# Nanobody mutations against a bacterial 8-oxo-dGTP diphosphatase

The target, a bacterial 8-oxo-dGTP diphosphatase: MQPLIVTAAIIGRAGEILITRRPEGKRQGGLWEFPGGKLEGGESPAACLCREIREELDLAIRVDTLFDVVHHRYEWGAVLLLAYRCTPLSATIRNLQVAEHRWVPPEALAGFPFLAADLPLLVRLSQPPAHESSR

The starting nanobody, numbered sequentially along its chain: QLQLVESGGGLVQPGGSLRLSCEASGFTFTDYHMGWYRQAPGKQRELVAFIKKFGLTYYADSVKGRFTISRDNAKNTVYLQMNSLRPEDTAIYYCAAIYLTPDSSNTYWGKGTPVTVSS

Structure prediction before any mutation:
């Protein structure tokens, strides 16, 4: 069975990262996540992220670099999460398909209850910035 | 055994101040991030203030400029100084100790201390 391919945007502004809370009526409602969505027919991950973030938040972004790829197994199936660093291109955020949004410094992410699939991203984001001496 | 004991809650008038304390035992306090959370009746528990093991802090927008989190590693204690209190700050306040791994976020909770802000 093929894993579900999901994209996530790590959107940075002034040292903070945008996180969103899932609506209570959705699967795993009330938990926080990095916003994004399922890859759909024919689109690239970057196109998917731009579309999803616009739909969920009315926010324009530039997709910059691949940050991480996380394989996660739920009881119902596996997810391959493609996480990209992104830059906001517009200022206003509207909660169109999310319950709430927040700008949070990476060091405070551990204080929010996240989807299990996102936890490897939280750990990596909570570490000091990558240094070229890490070999 | 890991324990978190909150104190310092109570009834206070709008504009007043309270100082919450959370004494920790049963773990290496300096290895944990600490946080204050609150839950009003019928609402979800929310993060109020967070302090990393090395002292860097975060505050919810609703309390910025009014609340201050601090930790005293020698006393294994985290504090929340709450100034300029408002009726919407009324809640049960919980201390939390947080240890994050790639597989789970392990959060240990105190029993809570109630804070009521009313005239």
């Amino acid at each position: 069975m093929q894993p579900l391919i999901v994209t996530a945007a790590i959107i940075g502004r002034a040292g903070e990262i945008l996180i969103t809370r899932r609506p209570e009526g959705k699967r795993q409602g009330g938990l926080w996540e990095f916003p994004g969505g399922k890859l759909e027919g024919g689109e690239s991950p970057a196109a998917c992220l731009c579309r999803e973030i616009r739909e969920e938040l009315d926010l324009a972004i530039r997709v910059d670099t691949l940050f991480d790829v996380v394989h996660h197994r739920y009881e119902w199936g596996a997810v391959l999460l493609l996480a990209y660093r992104c830059t906001p291109l517009s200022a206003t955020i509207r909660n169109l398909q999310v319950a709430e949004h927040r700008w949070v410094p990476p060091e405070a992410l551990a204080g929010f209850p996240f989807l299990a699939a996102d936890l490897p991203l939280l750990v990596r984001l909570s570490q000091p910035p990558a240094h070229e001496s890490s070999r | 055994q890991l324990q978190l004991v909150e104190s310092g809650g109570g009834l206070v008038q709008p504009g007043g101040s309270l100082r919450l304390s959370c004494e920790a035992s049963g773990f290496t306090f300096t290895d944990y991030h600490m946080g204050w959370y609150r839950q009003a009746p019928g609402k979800q528990r929310e993060l109020v203030a967070f302090i990393k093991k090395f002292g860097l802090t975060y505050y919810a927008d609703s309390v910025k400029g009014r609340f201050t989190i601090s930790r005293d590693n020698a006393k294994n204690t985290v504090y929340l100084q709450m100034n300029s209190l408002r009726p919407e700050d009324t809640a049960i306040y919980y201390c939390a100790a947080i240890y994050l791994t790639p597989d789970s976020s392990n959060t240990y909770w105190g029993k809570g201390t109630p804070v009521t802000v009313s005239s």

Nothing here is measured in a binding experiment; all structures and outcomes are computed predictions.

## CDR3 and CDR2 near target V123 and E107

With the starting nanobody as the reference, does the T101I candidate retain, exceed or fall short of its predicted binding?

Result: It falls short. T101, in the binder's CDR3, only grazes the target's helix residues L119 and V123. With isoleucine, the nanobody has no reliably modelled position on the target. A more hydrophobic side chain might seem to suit these neighbours, and the faint original contacts do not explain the loss. T101 stays.

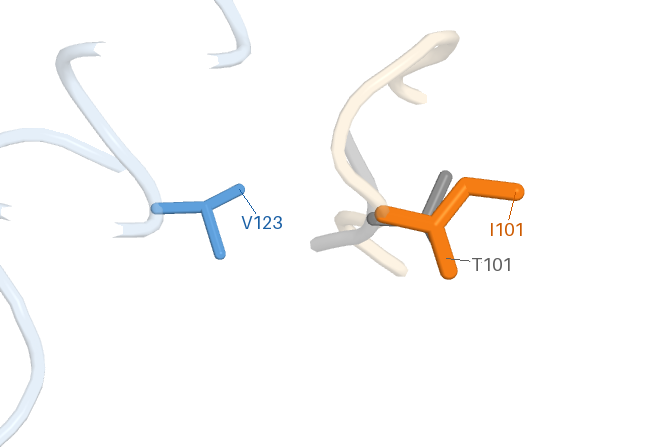
T101I beside target V123, with the old side chain in gray, the new one in orange and target residues in blue. Throughout, dashed lines are the polar contacts of just the one model drawn; the discussion ignores those that don't recur across predictions.

Say we put K52N/P102S into the binder. Is the prediction a gain, a loss or no real change in binding?

Result: A large loss. In the reference, K52 of CDR2 lies against target E107, and P102 of CDR3 rests on target V123. The candidate has no dependable placement. The mutations remove both a positive charge near a glutamate and a rigid nonpolar ring, so the blame cannot be assigned to either alone. Neither is kept.

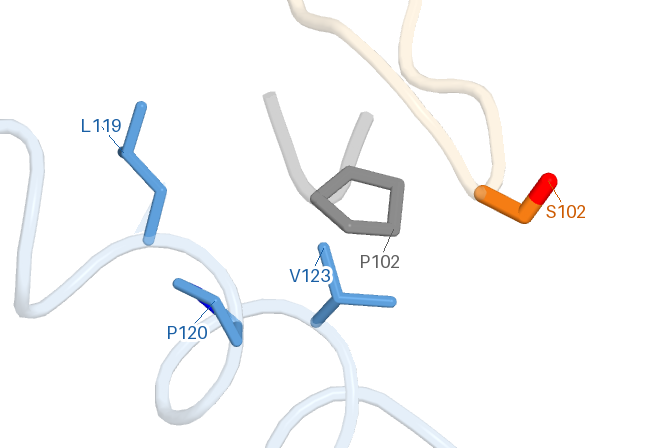
P102S laid onto the reference pose, with target L119, P120 and V123.

Good or bad for predicted binding: K52R?

Result: Good. Like lysine, arginine lies against target E107 and carries a complementary charge. It also forms a hydrogen bond to the backbone of target S126. Its longer reach and extra hydrogen-bond donors probably help by tying CDR2 to a second stretch of the target. The K52R candidate becomes the reference.

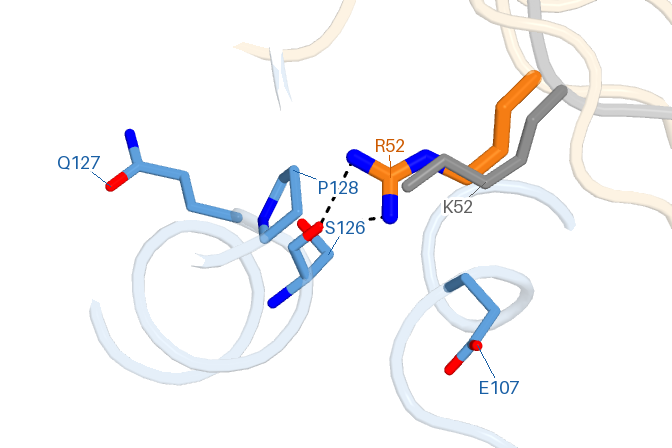
K52R with target E107, S126, Q127 and P128.

Is the F54G/I98G candidate expected to match, exceed or fall short of the reference's binding?

Result: It falls far short. The binder's I98, in CDR3, touches target A110, while F54, in CDR2, has no consistent partner on the target. With both side chains gone, no trustworthy complex emerges. Glycines remove hydrophobic surface and loosen the backbone, which could matter at either site. The reference stands.

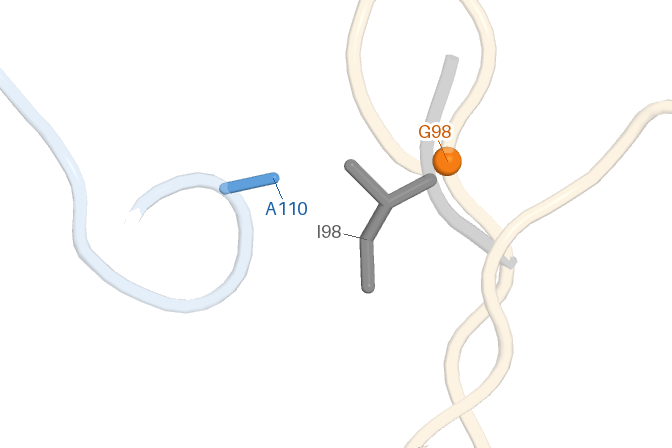
I98G superimposed on the reference pose, with target A110.

Suppose we make F54G alone. Gain, loss or no real change in modelled binding?

Result: A large loss. The binder's placement is again uncertain, although F54 has no steady target contact to lose, so contacts do not explain this outcome. The phenylalanine may help hold CDR2 in shape. Since F54G is so damaging alone, the previous candidate says little about I98G. F54 stays.

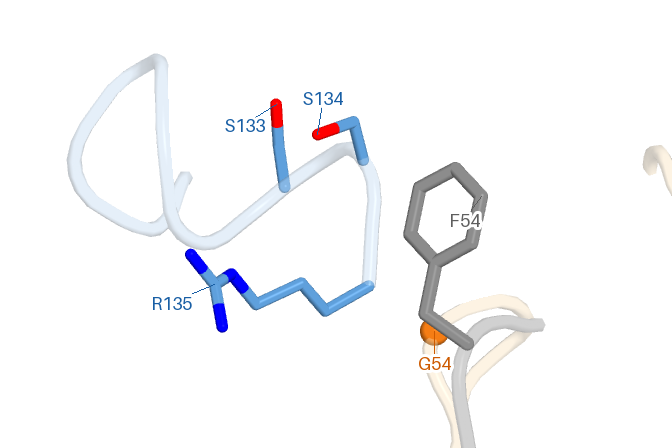
F54G laid onto the reference pose, with target S133, S134 and R135.

Is T101Y good or bad for computed binding?

Result: Very bad. Threonine's glancing contact with target L119 and V123 gives way to a model with no settled binding position. Isoleucine and tyrosine both do worse here, which suggests that this part of CDR3 accommodates a small polar residue better than a bulkier one. The mutation is dropped.

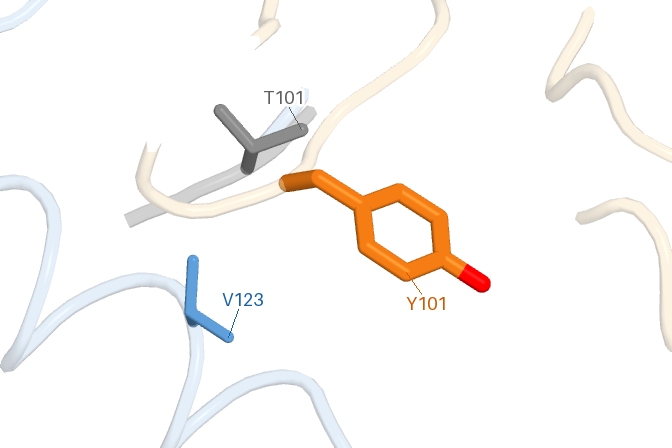
T101Y superimposed on the reference pose, with target V123.

## CDR3 beside target A110 and L119

Does the S105M candidate retain, exceed or fall short of the reference's predicted binding?

Result: It exceeds it. The binder's S105 only skims target A110 and L119, whereas methionine packs against both and reaches target L122. A long, flexible, nonpolar side chain appears to fill space among these helix residues that serine leaves open. The binder's R52 also gains a hydrogen bond to the backbone of target E107. S105M joins K52R in the reference.

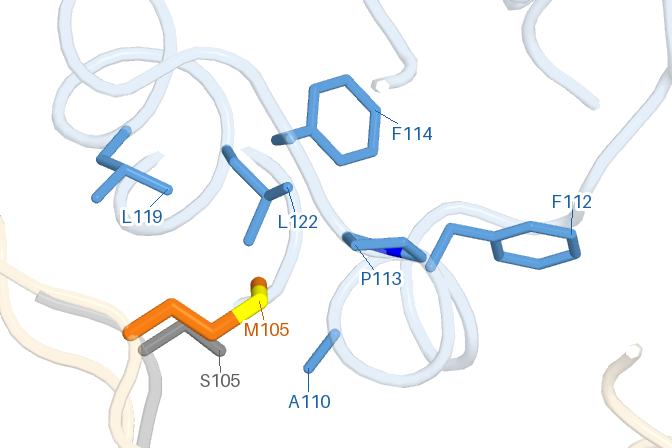
S105M with target A110, F112, P113, F114, L119 and L122.

## CDR2 along the target loop around E107

Say we introduce L56V. Should we expect a gain, a loss or no real change in binding?

Result: No real change. Valine at this CDR2 position leans on target E107 as leucine does, although the binder's Y58 loses touch with target F112. Leucine's extra length seems to matter little. With no clear advantage to the mutation, the reference keeps L56.

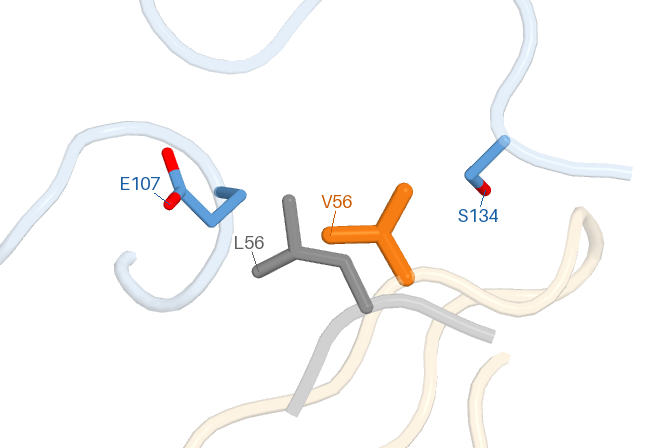
L56V with target E107 and S134.

Good or bad for predicted binding: R52N?

Result: Very bad. The binder's R52 lies against target E107 and hydrogen-bonds to the backbone of target E107 and S126. The asparagine candidate cannot be placed with confidence. Giving up arginine's interactions plausibly costs this particular reference an anchor, though there is no reliable structure to show what asparagine does instead. The mutation is not adopted.

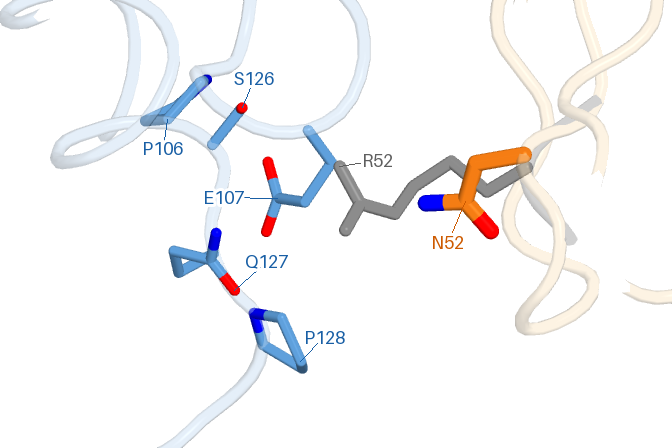
R52N laid onto the reference pose, with target P106, E107, S126, Q127 and P128.

Does R52Y preserve, raise or lower modelled binding relative to the reference?

Result: It lowers it sharply. The candidate has no convincing docked arrangement. Tyrosine can form hydrogen bonds, but its rigid ring may be unable to aim the hydroxyl at the target backbone that arginine reaches at E107 and S126. The reference is unchanged.

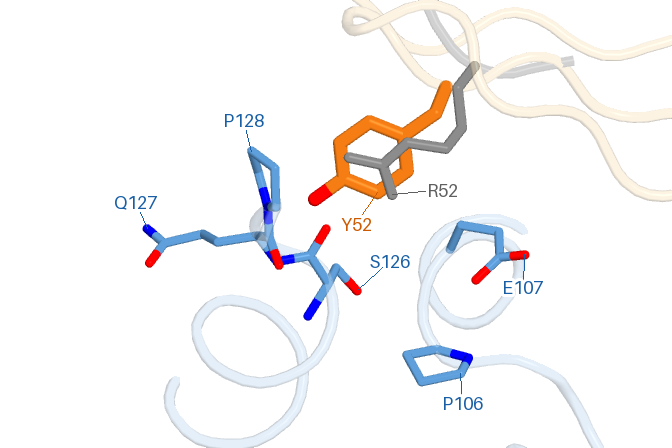
R52Y with target P106, E107, S126, Q127 and P128.

Suppose we build L56S/Y58W into the binder. Gain, loss or no real change in predicted binding?

Result: A gain. S56 gives up leucine's contact with target E107, and W58 rests on target P105 and A108 without tyrosine's contact to target F112. The binder's M105 trades target L122 for P113. Hydrogen bonds also disappear between binder Q44 and target E24, and between binder R52 and the backbone of target E107.

These contacts, mostly losses, do not explain the improvement. Tryptophan's broader ring may cover the proline and alanine better, but neither mutation is tested alone. Both enter the reference.

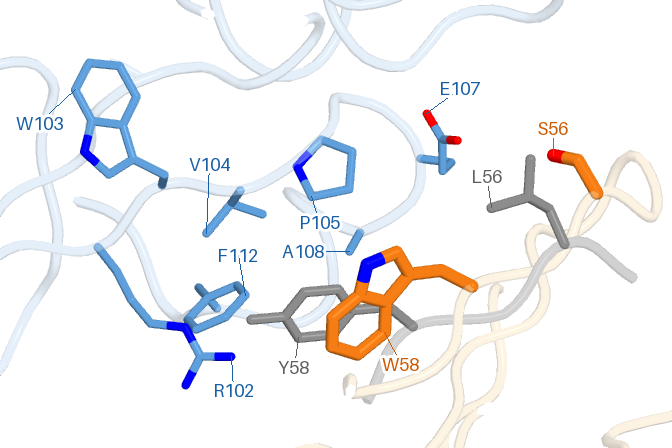
L56S/Y58W with target R102, W103, V104, P105, E107, A108 and F112.

## CDR3 on the target helix around L119

Is P102I good or bad for computed binding?

Result: Neither good nor bad. Isoleucine sits against target P120 and V123 just as proline does, and the binder's M105 regains target L122. Either nonpolar side chain seems adequate for this patch of helix, so proline's rigidity does not look essential. The reference keeps P102.

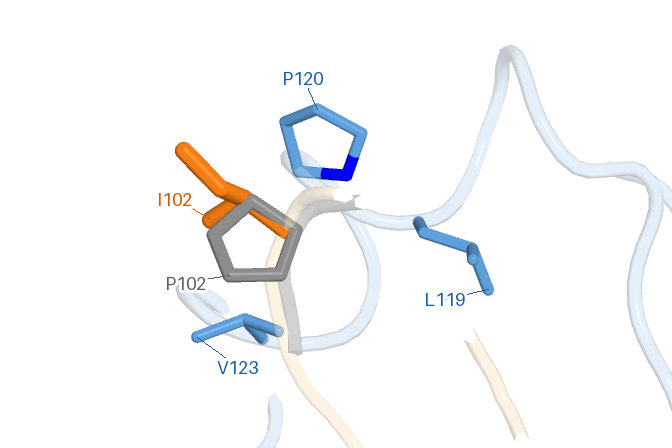
P102I with target L119, P120 and V123.

Is the S104G candidate predicted to retain, exceed or fall short of the reference's binding?

Result: It falls far short. Serine and glycine both only brush target L119, and the neighbouring binder residue M105 loses its contact with target P113. That change alone hardly accounts for so large a drop. Glycine may make CDR3 more mobile and seat the methionine less well. S104 stays.

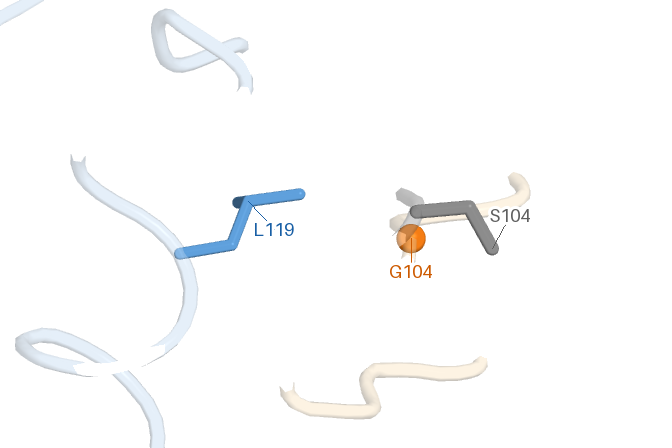
S104G with target L119.

## CDR2 and CDR3 around target E107 to G111

Say we engineer F50E into the binder. Gain, loss or no real change in modelled binding?

Result: A large loss. F50, in CDR2, covers target A108, A110 and G111, small residues that let a ring approach closely. With glutamate, no reliable complex is predicted. The likely reason is the cost of burying a negative charge on a surface that offers it no partner. F50 stays.

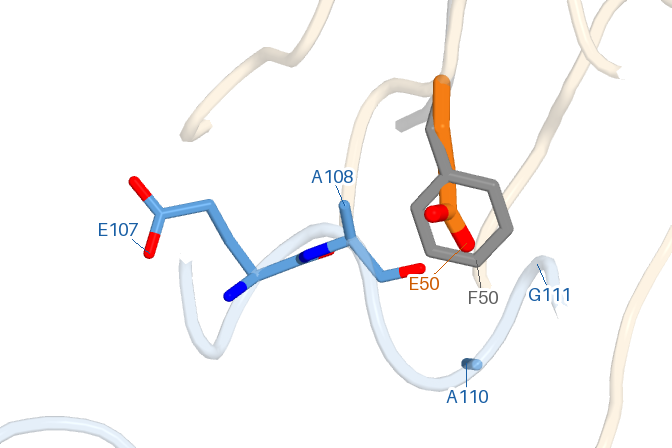
F50E with target E107, A108, A110 and G111.

Good or bad for predicted binding: I98Y?

Result: Very bad. In this reference, the binder's I98 makes only marginal contact with target A110, and the tyrosine candidate has no well-defined placement. So light a contact explains little. The larger ring may crowd the interface or disturb the base of CDR3. I98 is retained.

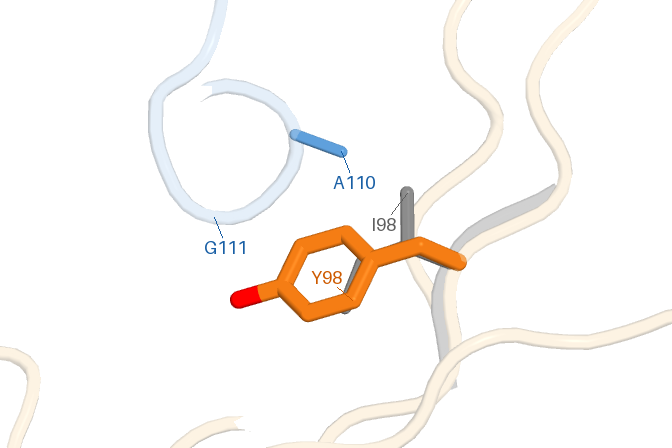
I98Y superimposed on the reference pose, with target A110 and G111.

Does R52N, made in the current reference, preserve, raise or lower predicted binding?

Result: It raises it. Arginine's packing against target E107 and its bond to the backbone of target S126 give way to a hydrogen bond from N52 to the backbone of target E107. The binder's S56 now touches target E107, and its L100 reaches target L119.

The same mutation does badly in the earlier reference, which differs only in lacking L56S/Y58W. That pair may let CDR2 settle where a short amide can reach the target backbone. N52 replaces R52 in the reference.

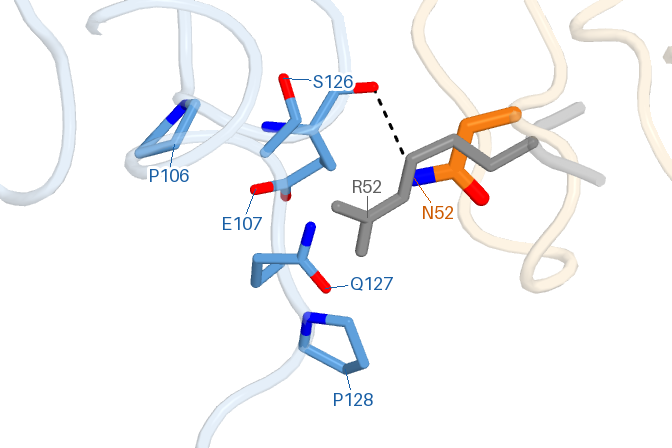
R52N with target P106, E107, S126, Q127 and P128.

Suppose we introduce F50L/T101F. Is the computed effect on binding a gain, a loss or no real change?

Result: A loss. L50 touches the same target residues as phenylalanine (A108, A110 and G111), and F101, like threonine, only grazes target L119 and V123. The binder's M105 picks up target L122, but its N52 loses the hydrogen bond to target E107. That lost bond, thinner coverage at binder position 50 or added bulk at 101 could each contribute; the two mutations cannot be separated here. Neither is kept.

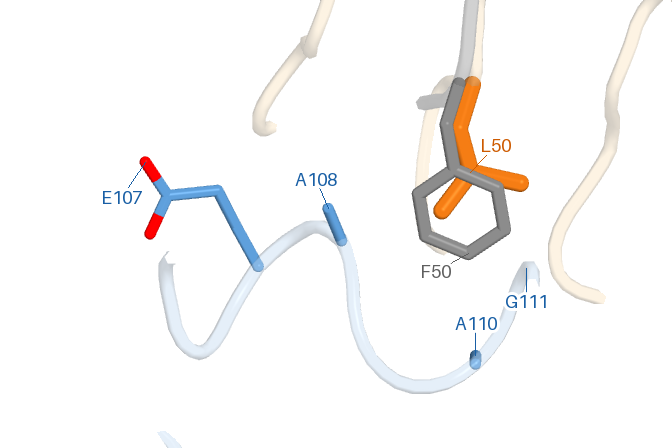
F50L with target E107, A108, A110 and G111.

## The whole interface

The best design in the series carries K52N/L56S/Y58W/S105M. It has a confidently modelled interface and is predicted to bind far better than the starting nanobody.

Its sequence: QLQLVESGGGLVQPGGSLRLSCEASGFTFTDYHMGWYRQAPGKQRELVAFINKFGSTWYADSVKGRFTISRDNAKNTVYLQMNSLRPEDTAIYYCAAIYLTPDSMNTYWGKGTPVTVSS

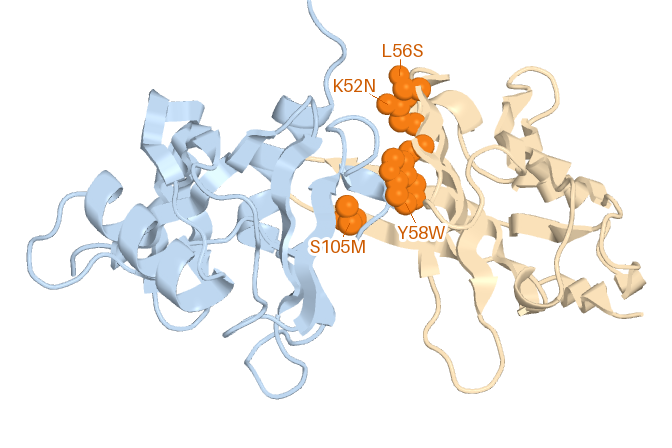
The whole final complex, with the target in pale blue, the binder in pale orange and side chains that differ from the start as orange spheres.

What does this target want from a binder?

The predictions favor broad nonpolar coverage, supported by hydrogen bonds to the target backbone. In CDR3, L100 and P102 together cover target L119, P120, L122 and V123, and isoleucine serves about equally at 102. Binder position 105 favors a long, flexible methionine against target A110, P113 and L119.

In CDR2, aromatic F50 covers target A108, A110 and G111, and F54 meets target P128 in the final model. W58, favored together with a small S56, lies on target P105 and A108, and in that model on F112 too. Binder position 52 favors a hydrogen-bond donor suited to its neighbours: arginine alongside L56 and Y58, asparagine alongside S56 and W58. The binder's H33, Y37 and L47, never varied, complete the contact with target A110 to F112, with Y37 bonding to the backbone of target G111.

The predictions argue against a negative charge at binder position 50, tyrosine at 52 or 98, bulkier residues at 101 and glycine at 54 or 104. Several of these positions have little contact with the target, so a sparse contact does not mean that a residue is free to change.